# Shaping an antibody Fv against a Winslowiella transcriptional regulator

A lone tryptophan, flanked by an aspartate and a tyrosine, sits in a loop near the N-terminus of our target, a DNA-binding transcriptional regulator from Winslowiella. The sequence may represent just one domain of the protein.

Target: MKSEDTLDWYPAQLPPVKIILGNAILEICKLGRPINTRTLLEYLQVAQNNQKRRDDKIAMQTAIDVLRDNQRINGRL

Starting Fv: VH: QVQLQQPGAEVVKPGASVRLSCKASGYTFTRRSINWVKQRPGQGLEWIGNINLRYGNTNHNEKFKSKATLTADTSSSTAYMQLSSLTSDDSAVYYCARGTGRGGGLGYWGQGTTLTVSS VL: DVQMTQSPASLSVSVGETVTITCRASENVEGYLAWYQQKQGKSPQLLVYAASTLAAGVPSRFSGSGSGTQYSLKINSLQSEDFGSYYCQHQLKVPSTFGSGTKLEIK

Modelled complex:
């Protein structure tokens, strides 16, 4: 099976991706929205537009890709 | 079947440079990082760095940042490590390795290239 | 950098014995910890990843455990093919580092 798997934890990507996803969850909670893949992706896509450094762009895109890949693979239970 | 193929040996003179190759097959090359690991005779393993082929960046152990340059050719599914200004301390076996995905671990290893820096 | 302190450095044991190798990290590596076996003249082979997940094809006599800064590899009922060197590796952050190794010799 040839599915994309972005859960290959790279040493350089793991810390910033955890911070990005954690912050997204906390912001969604502050806004009183349900926590799910759709609300996380909506938040992250807006946040992505504010990234300036290459490493920050890569980390944000990685976080988005993790959620998209999981949704594509596991979203049709 | 995932395979990483490396030449078995390289002999080079001090002061020269060498480019070690790692040809990947059996998976989508651009979806996984290639890691490089050094092992001097009778000694342990040292992580040199990796190249992330999905996002196009490299990461180095600071010890090797000026010694090793990591590149790749996606059309040939080959990763490269260039070692510069070679000295006898660079004589070692060099492995390329790929992660398993899902939480890590280097599950796929090349056979290693034995580099001998000989005057 | 995360320093990986591995013990013992070497061990001489008989077939059938149970062996425990330990790895201590200088900071919490959150279970991003792998174990490798390397036989003389061969490439390393992954035994365990994510602290406790056994890699495909690895015999069940191998097991990994631990969390935080303390991790162990256990080999039950040692077989003659288990001799060689064993390394831990954290994969939490750059640089990824290996333990110094444990040489397992058969008595």
């Amino acid at each position: 099976m040839k599915s994309e798997d972005t859960l290959d934890w790279y040493p350089a990507q793991l810390p910033p991706v955890k911070i990005i996803l954690g912050n997204a969850i906390l912001e969604i909670c502050k806004l009183g929205r349900p926590i799910n893949t759709r609300t996380l992706l909506e938040y992250l896509q807006v946040a992505q537009n504010n990234q300036k450094r290459r490493d920050d762009k890569i980390a944000m895109q990685t976080a988005i890709d993790v959620l998209r890949d999981n949704q594509r693979i596991n979203g049709r239970l | 079947q995932v395979q990483l193929q490396q030449p078995g040996a390289e002999v080079v003179k001090p002061g020269a440079s060498v480019r070690l190759s790692c040809k990947a097959s059996g998976y989508t090359f651009t979806r996984r990082s290639i890691n490089w690991v050094k092992q001097r005779p009778g000694q342990g393993l040292e992580w040199i760095g990796n190249i992330n082929l999905r996002y196009g960046n490299t990461n180095h152990n600071e010890k090797f940042k000026s010694k090793a340059t990591l590149t790749a050719d996606t059309s040939s599914s080959t990763a490269y490590m260039q070692l510069s200004s070679l000295t006898s301390d660079d004589s070692a076996v060099y492995y390329c390795a790929r992660g398993t995905g899902r939480g890590g671990g280097l599950g796929y290893w090349g056979q290693g290239t034995t580099l001998t820096v000989s005057s | 950098d995360v320093q990986m302190t591995q013990s013992p450095a070497s061990l001489s044991v008989s077939v059938g014995e149970t062996v425990t190798i330990t790895c201590r990290a200088s900071e919490n590596v959150e279970g991003y910890l792998a174990w490798y076996q390397q036989k003389q003249g061969k490439s390393p082979q992954l035994l365990v990843y994510a602290a406790s997940t056994l890699a495909a094809g690895v015999p069940s006599r191998f097991s990994g455990s631990g969390s935080g800064t303390q991790y162990s590899l256990k080999i039950n009922s040692l077989q003659s093919e288990d001799f060689g060197s064993y390394y831990c590796q954290h994969q939490l952050k750059v640089p990824s580092t290996f333990g110094s190794g444990t040489k397992l010799e058969i008595k």

Structures and outcomes here are computed, not measured, with each change judged by how a structure-predicting model rates the interface. Numbering runs sequentially along each chain. Binder residues are labelled VH or VL, and each mutant is built on and compared with the baseline, the best design so far.

## 1. VL V94I

Q: What does a slightly longer side chain do in CDR-L3?

A: VL V94I ranks about level with the baseline and is set aside. Valine and isoleucine both rest against target P11 and A12, so the extra carbon seems to find nothing new.

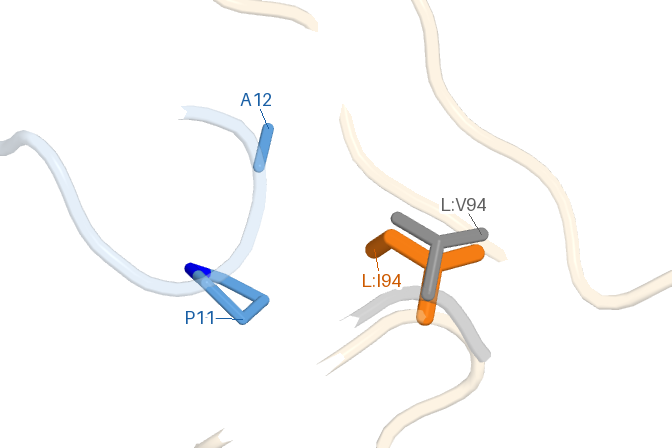
VL V94I beside target P11 and A12, with the old side chain gray, the new one orange and target residues blue. Only one of the repeated predictions is pictured each time, with dashes for its possible hydrogen bonds; the text follows the consensus of the predictions, so the two can differ.

## 2. VH N57L, VL Y32G

Q: How do leucine in CDR-H2 and glycine in CDR-L1 fare together?

A: VH N57L with VL Y32G is inferior by the score and is dropped. In the baseline, VH N57 lies against target I58 and VL Y32 against target L14. Stripping away the aromatic ring could cost hydrophobic contact, but the mutant cannot be placed reliably, and either mutation may be responsible.

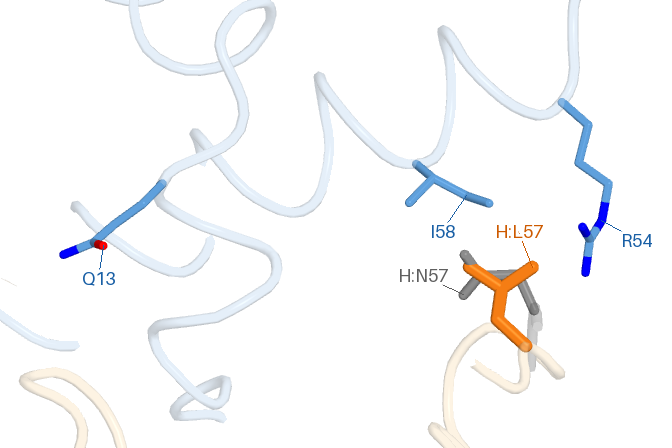
VH N57L with target Q13, R54 and I58.

## 3. VH Y55L/N59I

Q: What follows from two aliphatic substitutions in CDR-H2?

A: VH Y55L/N59I probably ranks lower, so the baseline stays. VH Y55 lies across target helix residues I58, Q61 and T62 and hydrogen-bonds to target D65, while VH N59 contacts target A12. Leucine lacks both ring and hydroxyl, a plausible cost, though the uncertain pose and paired mutations leave the cause open.

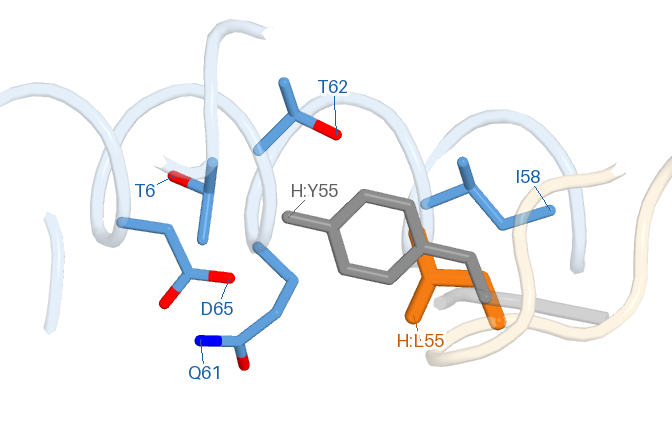
VH Y55L with target T6, I58, Q61, T62 and D65.

## 4. VH Y55F/G103L

Q: What about phenylalanine in CDR-H2 with leucine in CDR-H3?

A: VH Y55F/G103L makes little difference to the ranking and is not kept. Phenylalanine retains the ring but cannot hydrogen-bond to target D65, and VH G103 has no consistent contact to lose. The ring may matter more than the hydroxyl, but the pose is unreliable and the mutations could offset each other.

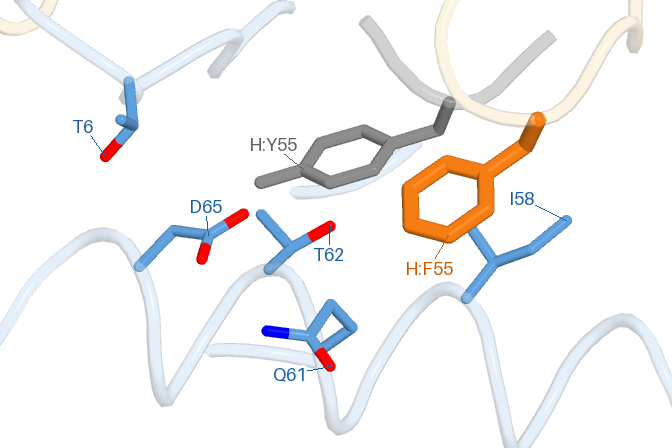
VH Y55F with target T6, I58, Q61, T62 and D65.

## 5. VH R32H

Q: What happens when histidine replaces an arginine in CDR-H1?

A: With VH R32H the modelled interface improves, giving a new baseline. The arginine forms a salt bridge and a backbone hydrogen bond with target D5 and leans on target D8. Histidine gives up those bonds, instead packing against and hydrogen-bonding to target D8. Elsewhere, VH R102 settles against target W9, while VH R31 comes near the like-charged target R72. A compact polar ring apparently suits this acidic loop better than a long charged chain.

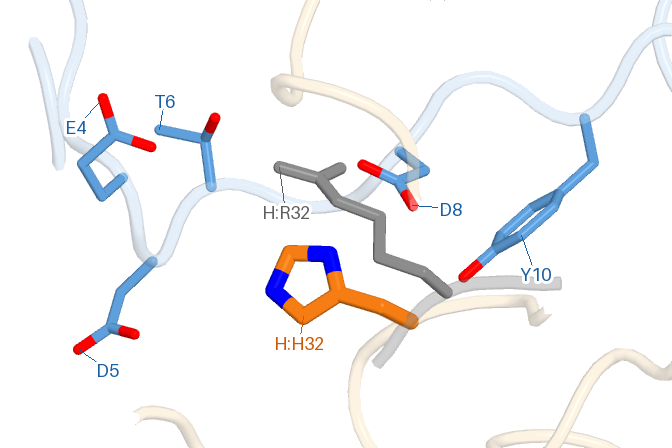
VH R32H with target E4, D5, T6, D8 and Y10.

## 6. VH R54L/G99K

Q: What if CDR-H2 loses a positive charge and CDR-H3 gains one?

A: VH R54L/G99K ranks far lower and is discarded. VH R54 contacts target L7 and makes a salt bridge with target D65, which leucine cannot do. VH G99 only grazes target D8, where lysine may be too bulky. Both explanations are plausible, and no dependable pose emerges to help decide.

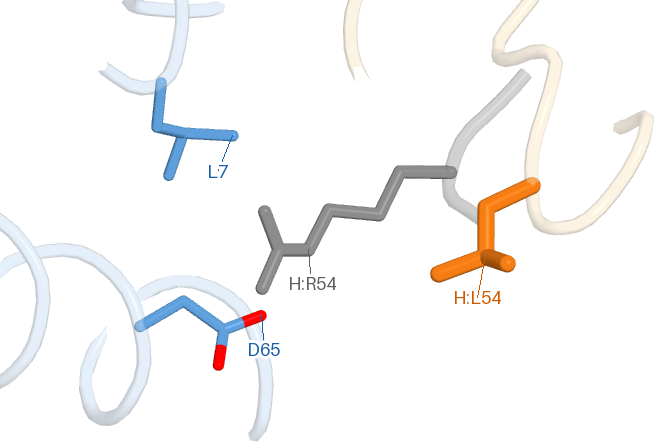
VH R54L, laid onto the earlier design's pose, with target L7 and D65.

## 7. VH R98Y

Q: How does tyrosine fare at the base of CDR-H3?

A: The modelled interface deteriorates sharply with VH R98Y, and the arginine stays. It merely brushes target D8, and the mutant has no trustworthy pose, so contacts do not explain the drop. Arginine here often supports CDR-H3 conformation, which may be its role.

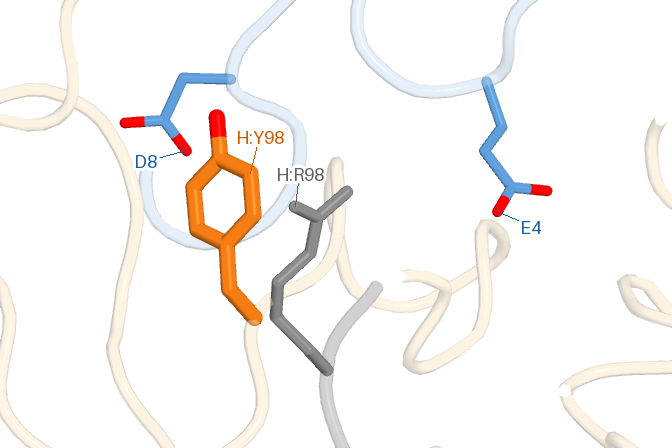
VH R98Y with target E4 and D8.

## 8. VH N52P

Q: What does proline do in CDR-H2?

A: VH N52P leaves the ranking essentially unchanged and is not adopted. The asparagine's faint contact with target Q13 disappears. VH H32 gains a hydrogen bond to the target T6 backbone, the VH S33 backbone bonds to target D8, and VH R102 meets target I73, all without net benefit.

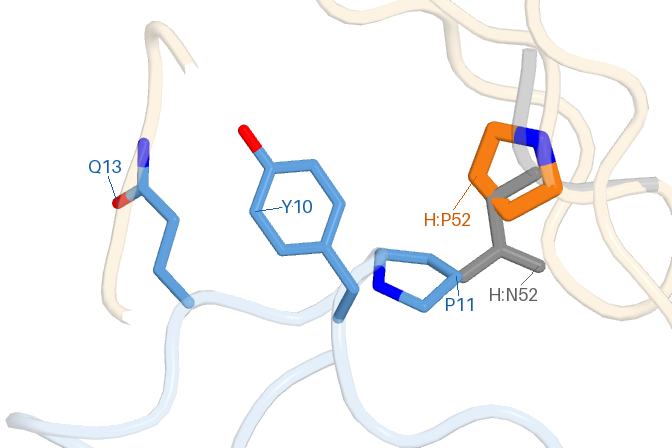
VH N52P with target Y10, P11 and Q13.

## 9. VH G56D

Q: What comes of adding an acid to CDR-H2?

A: VH G56D ties with the baseline, which stands. Aspartate keeps the glycine's backbone hydrogen bond to target R54 and adds a salt bridge with it. Such pairs can yield little when water already satisfies both charges, which may apply here.

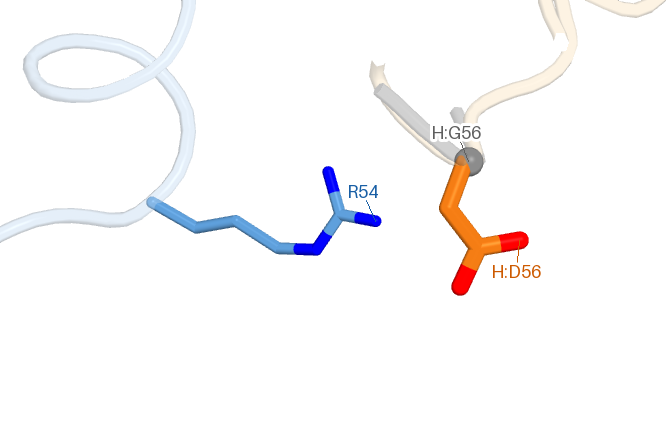
VH G56D with target R54.

## 10. VH N52D, VL V94L

Q: How do two conservative changes, one per chain, combine?

A: VH N52D with VL V94L ranks lower and is left behind. VH N52 hardly reaches target Q13, and VL V94 sits against target A12. Each position has tolerated another substitution, so the new charge or leucine's shape may be at fault, but the mutant's position is too uncertain to tell.

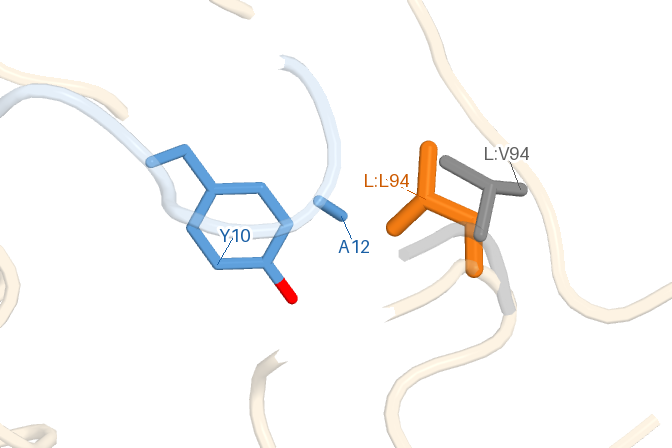
VL V94L with target Y10 and A12.

## 11. VH S33Q

Q: What does a longer polar side chain do in CDR-H1?

A: VH S33Q holds level by the score and is not carried forward. Serine only skims target D8 and Y10, whereas glutamine hydrogen-bonds to both backbones, and VH H32 gains a bond to the target E4 backbone. Immobilizing a flexible side chain may cancel the benefit.

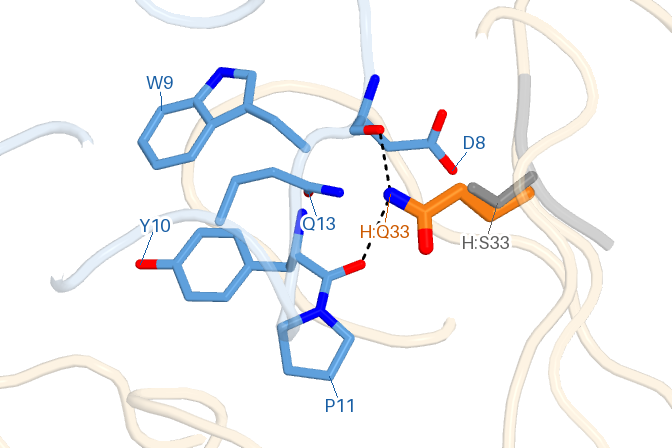
VH S33Q with target D8, W9, Y10, P11 and Q13.

## 12. VL L92I

Q: What happens when a CDR-L3 leucine becomes its isomer?

A: VL L92I is superior by the score and becomes the baseline. Leucine sits loosely near target P11, L14 and P15, while isoleucine packs against target L14, suggesting a closer hydrophobic fit. VH H32 also bonds to the target T6 backbone and the VH G99 backbone to target D8, although VH R102 stops packing on target W9.

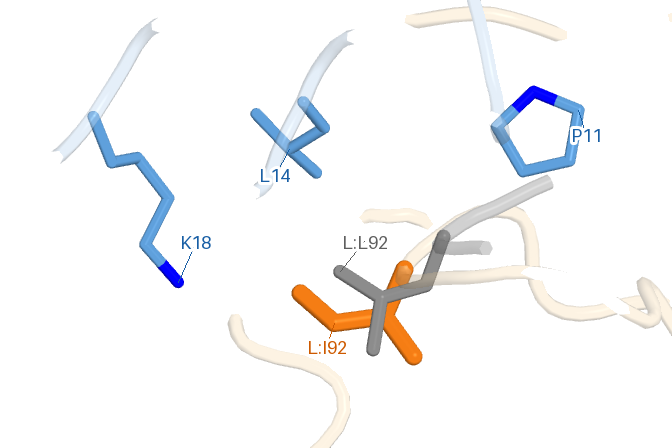
VL L92I with target P11, L14 and K18.

## 13. VH S33I/G103S

Q: How does isoleucine in CDR-H1 fare alongside serine in CDR-H3?

A: VH S33I/G103S ranks higher, and both mutations enter the baseline. VH I33 keeps the backbone hydrogen bond to target D8 and adds packing against target D8 and Y10. VH S103 loses the glycine's backbone bond to target Y10 and only grazes target W9, P11 and L14.

The pose also shifts. VH T28 now bonds to target D5, and VH R31 and H32 to target D8, while VH W47, VH N59 and VL Y32 lose packing on target P11, A12 and Y10, respectively. The gain may reflect this tighter CDR-H1 grip, but neither mutation can be credited alone.

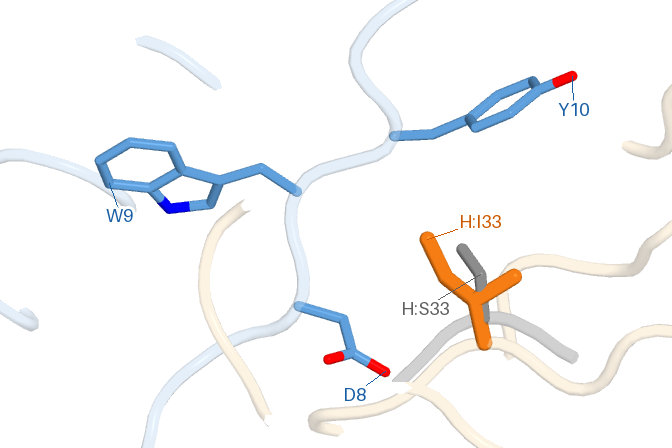
VH S33I with target D8, W9 and Y10.

## 14. VL K93M

Q: What does removing a charge from CDR-L3 do?

A: VL K93M is far inferior by the score and is rejected. Lysine lightly touches target Y10 and A12, and methionine target P11 and A12, which explains little. VL Y32 and V94 gain packing, but VH R54 stops packing on target D65, VH N59 leaves target Y10, and VH R102 loses its backbone pairing with target W9. The damage appears indirect.

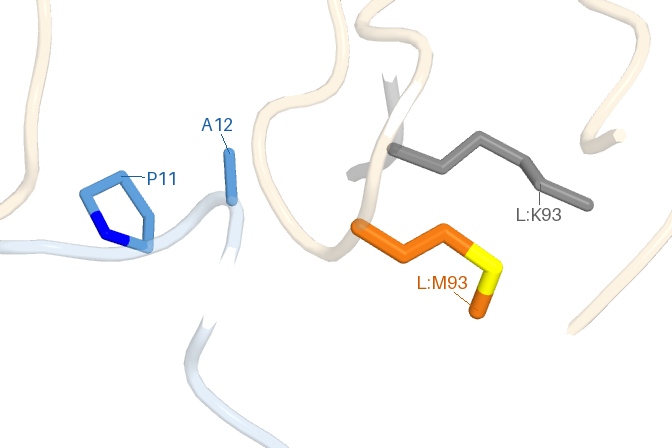
VL K93M with target P11 and A12.

## 15. VH G99Y

Q: What follows when a CDR-H3 glycine becomes aromatic?

A: The modelled interface deteriorates with VH G99Y, so glycine remains. Tyrosine turns a glancing contact with target D8 into packing against target D8 and Y10. However, VH G101 loses its backbone bond to target D8, and VH R54 and N59 lose packing on target D65 and Y10. Bulk here may displace its neighbours, consistent with the earlier lysine-containing mutant.

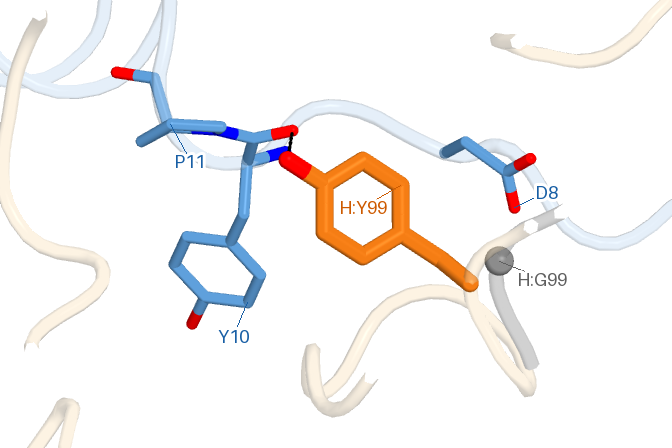
VH G99Y with target D8, Y10 and P11.

## 16. VH N57Y

Q: How does tyrosine fare in place of a CDR-H2 asparagine?

A: VH N57Y ranks much lower and goes no further. Asparagine hydrogen-bonds to target Q13 and lies against target I58, whereas tyrosine just brushes target Q13. Backbone pairings of VH R31 with target D8 and VL Q91 with target A12 also vanish. A small polar residue seems to fit best, in keeping with the earlier leucine-containing mutant.

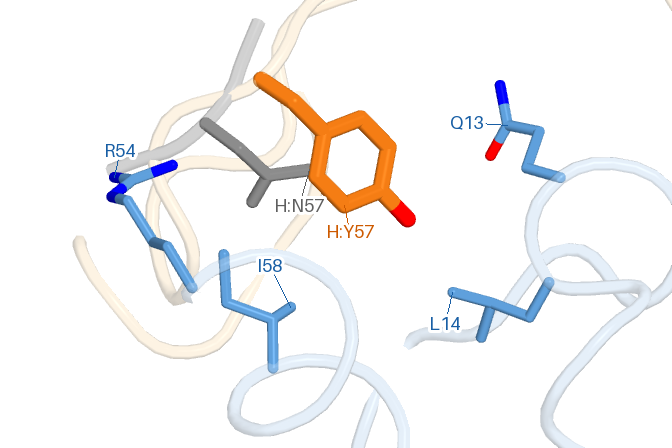
VH N57Y with target Q13, L14, R54 and I58.

## 17. VH T100N

Q: What does exchanging threonine for asparagine do in CDR-H3?

A: VH T100N improves the modelled interface and joins the baseline. Threonine scarcely meets target D8, but asparagine hydrogen-bonds to it through the backbone and to target S3 through the side chain. VH G101 takes over from VH R102 in pairing with the target W9 backbone, and VH R102 bonds to target T6 and N70. CDR-H3 seems to align better with the target loop.

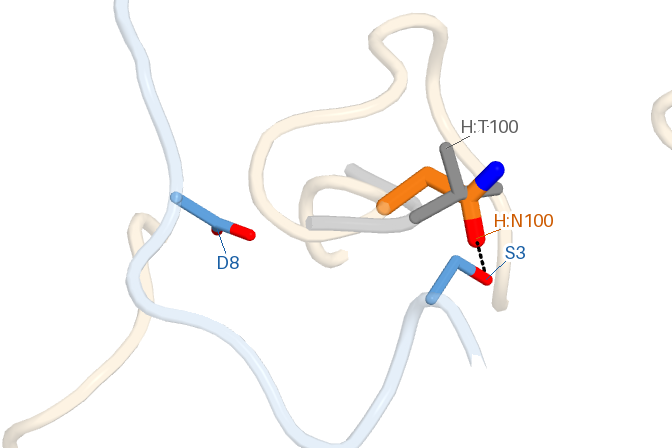
VH T100N with target S3 and D8.

## 18. VH Y27F/G56L

Q: What do hydrophobic substitutions in CDR-H1 and CDR-H2 do together?

A: VH Y27F/G56L is superior by the score, and both are kept. VH F27 grazes target D5, where tyrosine has no steady contact. VH L56, like the glycine, only skims target R54, and VH Y55 loses a hydrogen bond to target T62. These contacts explain neither the gain nor which mutation supplies it.

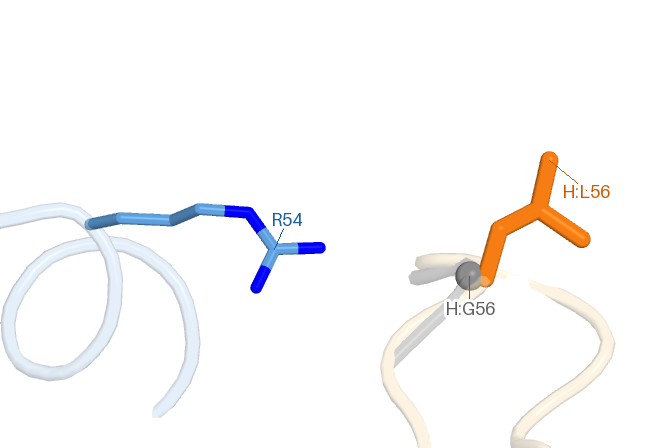
VH G56L with target R54.

## What this target wants

The best design carries VH Y27F/R32H/S33I/G56L/T100N/G103S and VL L92I. It ranks far above the start, with a confidently predicted interface.

Final Fv: VH: QVQLQQPGAEVVKPGASVRLSCKASGFTFTRHIINWVKQRPGQGLEWIGNINLRYLNTNHNEKFKSKATLTADTSSSTAYMQLSSLTSDDSAVYYCARGNGRSGGLGYWGQGTTLTVSS VL: DVQMTQSPASLSVSVGETVTITCRASENVEGYLAWYQQKQGKSPQLLVYAASTLAAGVPSRFSGSGSGTQYSLKINSLQSEDFGSYYCQHQIKVPSTFGSGTKLEIK

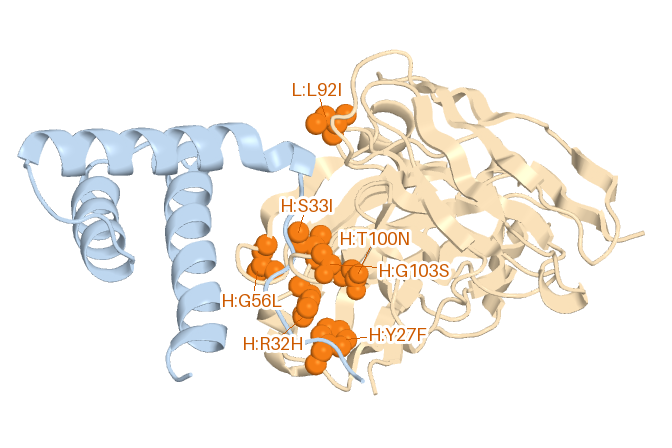
The final complex, with the target pale blue, the binder pale orange and side chains that differ from the start as orange spheres.

The predictions favor a close, hydrogen-bonded grip on the target loop from S3 to Y10, centred on D8. That means histidine at VH 32, asparagine at VH 100, and glycines at VH 99 and 101, whose backbones reach target D8. VH I33, introduced with VH S103, adds packing, while VH T28, R31 and R102 extend the polar network.

On the target helices, the modelled interface uses arginine at VH 54 opposite target D65, an aromatic ring at VH 55 over target I58, Q61 and T62, and a small polar residue at VH 57. VL Y32, Q91 and V94 cover target Y10 to A12, and isoleucine outranks leucine at VL 92.

The predictions disfavor bulk at VH 57 and 99, as well as the tested replacements of VH R98 and VL K93, despite their slight direct contacts. Extra polar bonds from VH Q33 or D56 bring no computed gain, so a new contact is best judged by what happens to the whole interface.